User: The target is side tail fibre repeat 2 of bacteriophage lambda Stf: MALVLKDRVKESTTTTGTGTLTLVGAPTGFQTFSTAIGNGNTCYYAISSSGGAEWETGIGTVGSGTLARTTVLESSNSGSLVNFSAGSKDVFVTYPATKSMYDSAVYTGIDLSIIGGGAASTTTWGAYSINCGGAS

The starting antibody Fv is: VH: EVQLVQSGAEVKKPGESLKISCKGSGYTFTDFMIGWVRQMPGKGLEWMGIILPGNGKARYSPSFQGQVTISADKSITTAYLQWSSLKASDTAMYYCARLARGYGGNAYALWGQGTLVTVSS VL: DIVMTQTPLSSPVTLGQPASISCRSSQSDPDGYLAKELSWLQQRPGQPPRLLIYEASNRASGVPDRFSGSGAGTDFTLKISRVEAEDVGVYYCMQTLDLPWTFGGGTKVEIK

Where do they meet?

Expert: The site centers on the target's threonine-rich stretch from E11 to A26, with patches around S64 and A86. Binder residues carry a VH or VL label, and each chain is numbered sequentially. Every structure and binding outcome here is computed, not measured.

User: What do VH F32L, G105D and N106Y do?

Expert: VH F32 rests on target A86, VH G105 grazes T16 and G19, and VH N106 hydrogen-bonds to T15, T22 and the T20 backbone. This design is predicted to bind more tightly and becomes the baseline. The leucine still meets A86, while the other two make no lasting contact, so the contacts do not explain the gain.

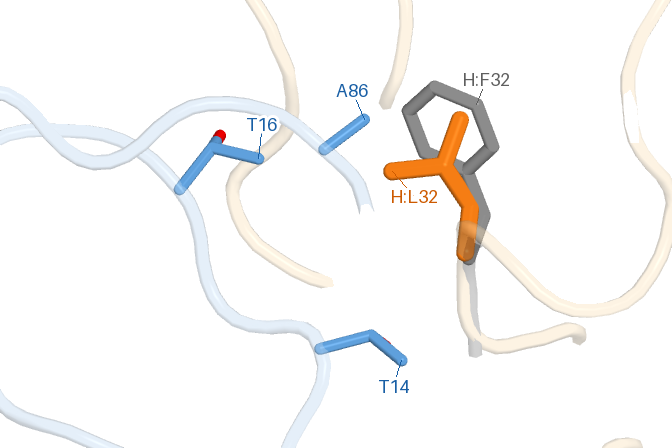
VH F32L, with the old side chain gray, the new one orange, and target T14, T16 and A86 blue. Throughout, dashed lines are the polar contacts of just the one model drawn; the text goes by what most predictions agree on, which may be fewer bonds.

User: What about VH L32F, M33L and Y103L with VL Y33L?

Expert: VH L32 touches target A86, and VH Y103 touches S85. VH M33 lies against T13, T22 and V24, while VL Y33 meets A68 and bonds to T70. By the model, this design is far less likely to bind. Packing against T13 and S85 disappears, as does the T70 bond. Leucine may lack methionine's reach, though no single mutation can be blamed.

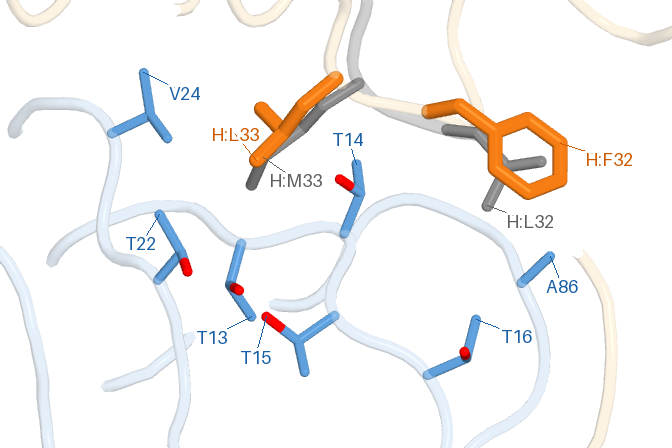
VH M33L and L32F near target T13, T22, V24 and A86.

User: And VH R59I, G102N and Y103Q with VL D98H?

Expert: VH R59 bonds to the target's L23 backbone and touches V24, VH G102 grazes T16, and VH Y103 meets S85. VL D98 bonds to S64 and T66. Predicted binding is much weaker, and the model finds no reliable placement. Removing two polar anchors together is a plausible cause.

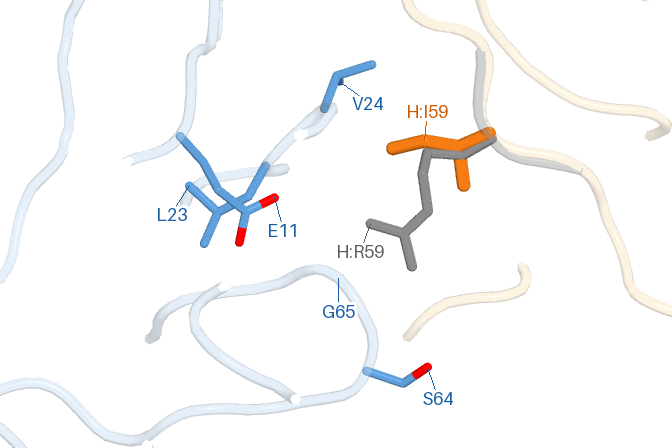
VH R59I, laid onto the earlier design's pose, near target E11, L23 and V24.

User: How do VH L99E, Y103G, D105G and Y106N fare?

Expert: Of the old residues, only VH Y103 has a steady contact, with target S85. The design is more likely to bind, by the model, and is the new baseline. VH E99 bonds to T14, the backbones of VH A100 and G105 bond to T16, and VH N106 regains its original bonds. The glycines probably let this loop, CDR-H3, settle against the threonine hydroxyls, but the four mutations share the credit.

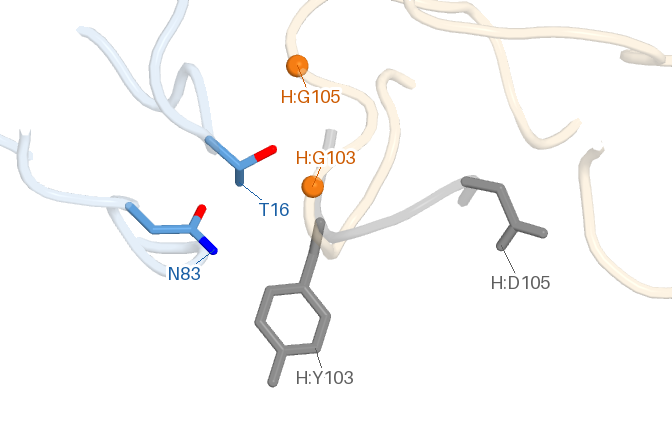
VH Y103G and D105G near target T16 and N83, with the old binder laid onto the new pose.

User: What happens with VH K57M and A100T?

Expert: VH K57 lies against target G25, and the VH A100 backbone bonds to T16. The pair is predicted to bind more weakly, so the baseline stays. Both contacts survive and methionine also reaches A26, leaving the decline unexplained.

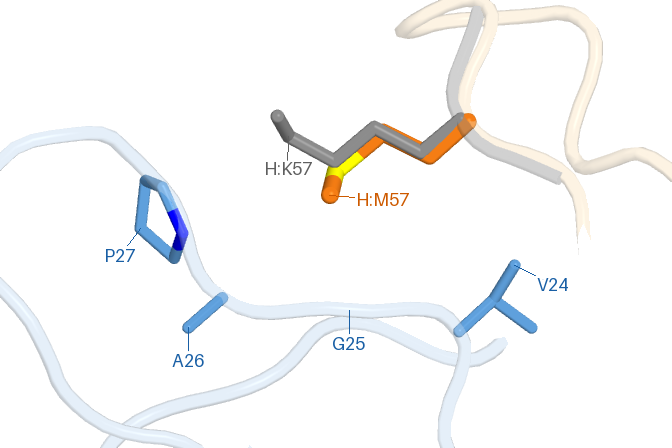
VH K57M beside target V24 through P27.

User: And VH L52S with K57L?

Expert: VH L52 covers target S12, T13, T14 and V24, and VH K57 touches G25. The model rates this design less likely to bind. Serine keeps only V24, while the new leucine meets V24 and G25. The lost packing may outweigh small gains elsewhere, such as a bond from VH N55 to S12.

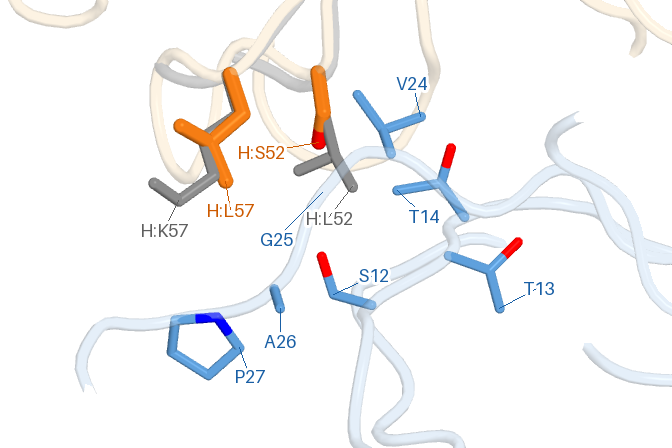
VH L52S and K57L near target S12, T14, V24 and G25.

User: What about VH L52N with VL Y33R?

Expert: VH L52 covers those same four target residues, and VL Y33 touches A68 and bonds to T70. Predicted binding is tighter, and both mutations join the baseline. Arginine keeps the A68 contact without the T70 bond. Asparagine, like serine, touches only V24, but it also bonds to that residue's backbone. This may repay the lost packing, although the arginine could contribute too.

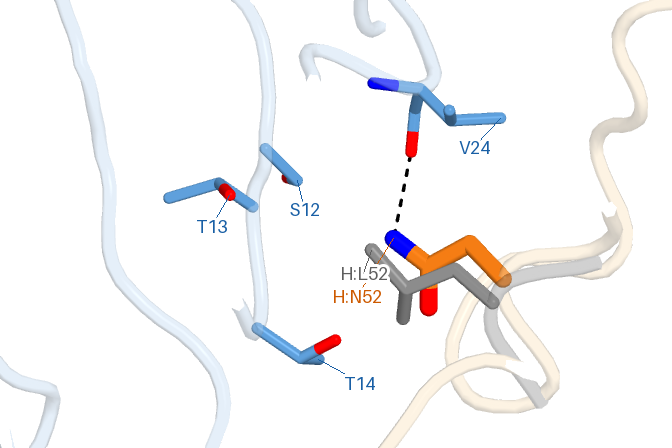
VH L52N beside target S12, T13, T14 and V24.

User: What do VH L32H and G103L change?

Expert: VH L32 rests on target A86, and the VH G103 backbone bonds to T16. This design is predicted to bind far more weakly. Histidine only brushes T14 and A86, the new leucine finds no stable partner, and three backbone bonds to T16 vanish. The loop may need glycine's flexibility to hold that arrangement.

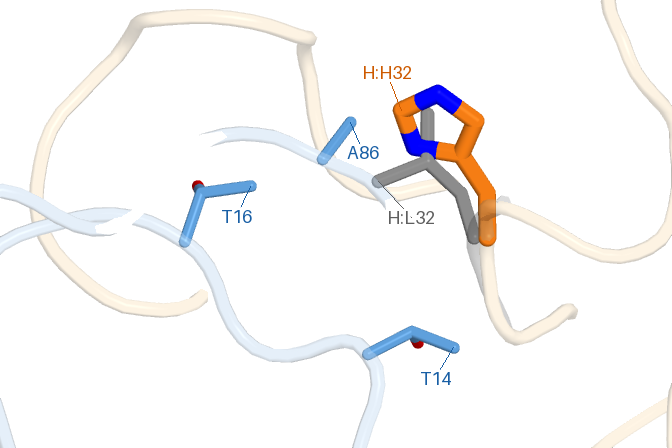
VH L32H near target T14, T16 and A86.

User: How about VH M33T and G105H with VL K36Q?

Expert: VH M33 spans target T13, T14, T22 and V24, the VH G105 backbone bonds to T16, and VL K36 bonds to T18. Binding becomes much less likely, by the model. All three replacements merely skim the target. Threonine is probably too short to fill methionine's space, and histidine may crowd the turn at T16.

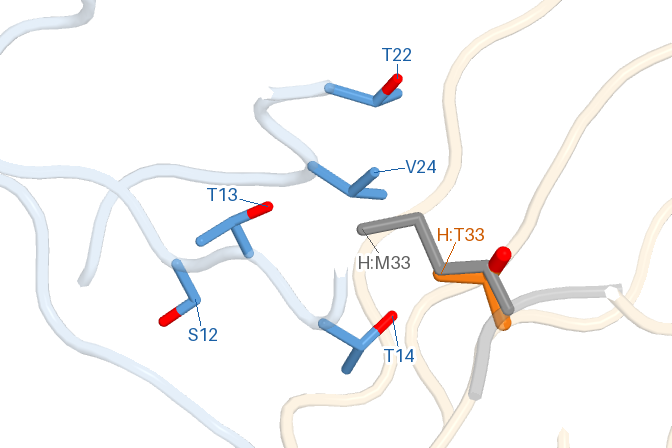
VH M33T near target T13, T14, T22 and V24.

User: And VH G103E with N106I?

Expert: VH G103 bonds to target T16, and VH N106 to T15, T20 and T22. The prediction is for much weaker binding. Glutamate bonds to N83 instead, isoleucine only leans on T15, and VH G105 loses a bond to T16. Isoleucine cannot replace the amide's hydrogen bonds, and the loop seems to shift.

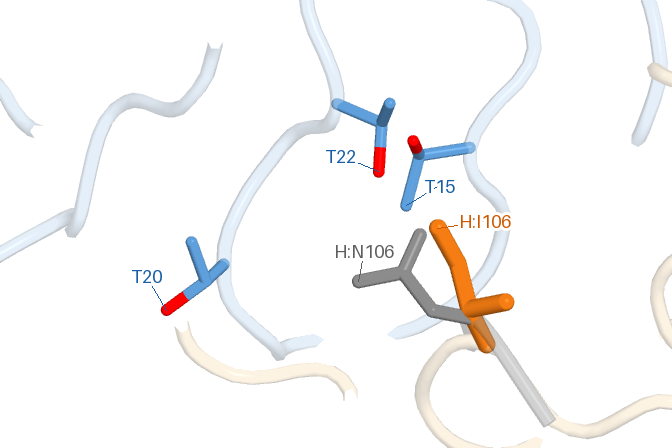
VH N106I beside target T15, T20 and T22.

User: What comes of VH E99D and G104N with VL L99Y?

Expert: VH E99 bonds to target T14, VH G104 grazes T16, and VL L99 sits against S64 and G65. The model makes this design far less likely to bind and cannot place it with confidence. The larger asparagine and tyrosine might crowd the interface, but there are no dependable contacts to confirm that.

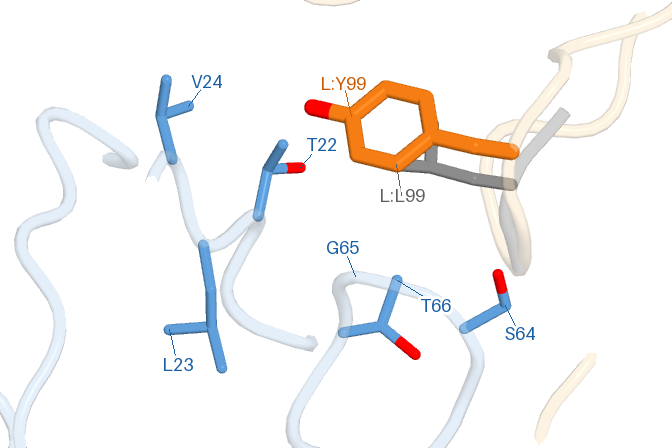
VL L99Y near target T22, S64, G65 and T66.

User: What about VH N55I, G102L and G103S?

Expert: VH N55 bonds to the target's V24 backbone, while VH G102 brushes T16 and VH G103 bonds to it. This design is predicted to bind much more weakly. Isoleucine touches G25, the leucine backbone bonds to T16, and serine hardly reaches the target. VH N52 also loses its V24 bond, so leaving that backbone without either amide is a likely cost.

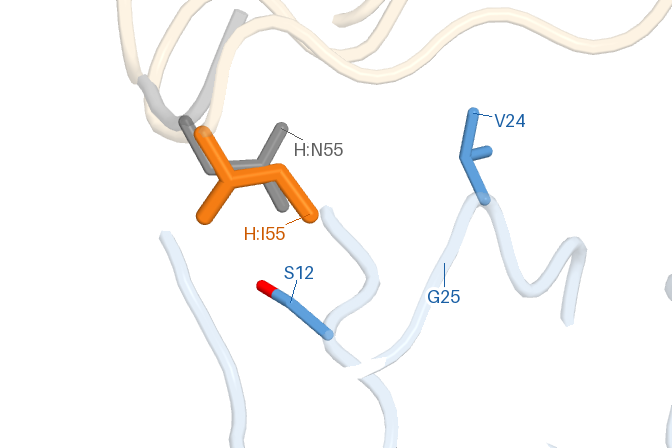
VH N55I near target S12, V24 and G25.

User: And VH I50Q and N106Y with VL L99S?

Expert: VH I50 grazes target T22 and V24, VH N106 bonds to T15, T20 and T22, and VL L99 meets S64 and G65. By the model, binding is far less likely, with no trustworthy complex. VH N106Y appeared in an earlier improvement, so the cause may be the other mutations or the since-altered loop.

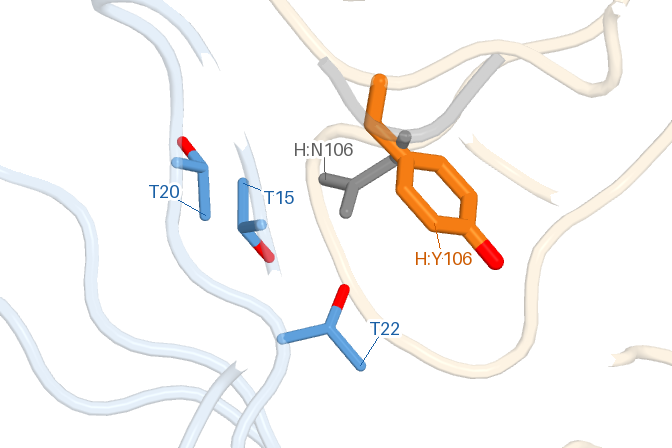
VH N106Y beside target T15, T20 and T22.

User: How do VH K57Y and E99P compare?

Expert: VH K57 touches target G25, and VH E99 bonds to T14. Predicted binding is about unchanged, and the baseline stays. Tyrosine covers V24 and G25 and bonds to the A26 backbone, while proline loses T14. The gain and loss may cancel.

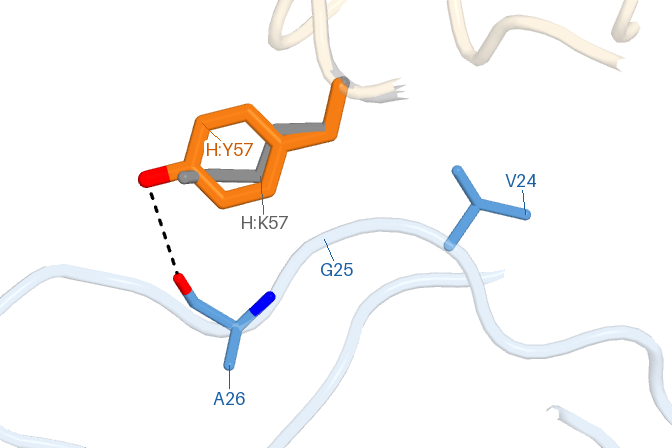
VH K57Y beside target V24, G25 and A26.

User: Which design is best overall?

Expert: The one carrying VH F32L, L52N, L99E and Y103G with VL Y33R. It has a confidently modelled interface and is predicted to bind far more tightly than the start.

Its sequence is: VH: EVQLVQSGAEVKKPGESLKISCKGSGYTFTDLMIGWVRQMPGKGLEWMGIINPGNGKARYSPSFQGQVTISADKSITTAYLQWSSLKASDTAMYYCAREARGGGGNAYALWGQGTLVTVSS VL: DIVMTQTPLSSPVTLGQPASISCRSSQSDPDGRLAKELSWLQQRPGQPPRLLIYEASNRASGVPDRFSGSGAGTDFTLKISRVEAEDVGVYYCMQTLDLPWTFGGGTKVEIK

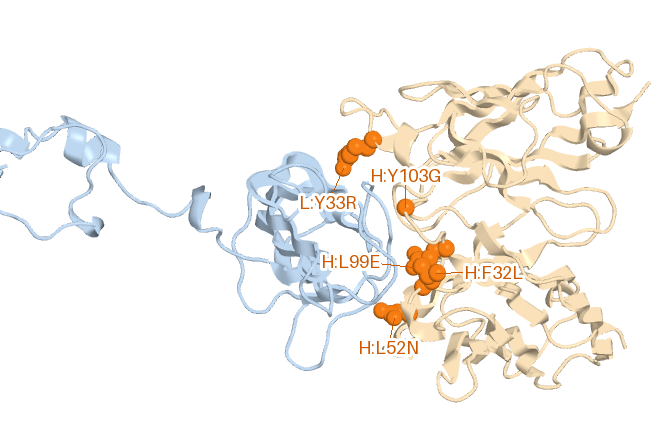
The final complex, with the target pale blue, the binder pale orange, and side chains that differ from the start as orange spheres.

User: What does this target want from a binder?

Expert: The predictions favor hydrogen-bond partners for its threonines and exposed backbone. VH N52 and N55 serve target V24, VH N106 serves T15, T20 and T22, and glycines at VH 103 and 105 bring the loop's backbone to T16. VH R59 forms a salt bridge with E11, VL K36 and D98 bond to T18 and T66, and VH E99 bonds to T14 but may be replaceable. Nonpolar packing comes from the long VH M33 at the center, VH L32 on A86, and VL L99 on S64 and G65.

They disfavor designs that shorten VH M33, add bulk at those glycines, remove the polar anchors, or put methionine or leucine at VH 57. Since mutations always came in groups, each single-position preference is an inference.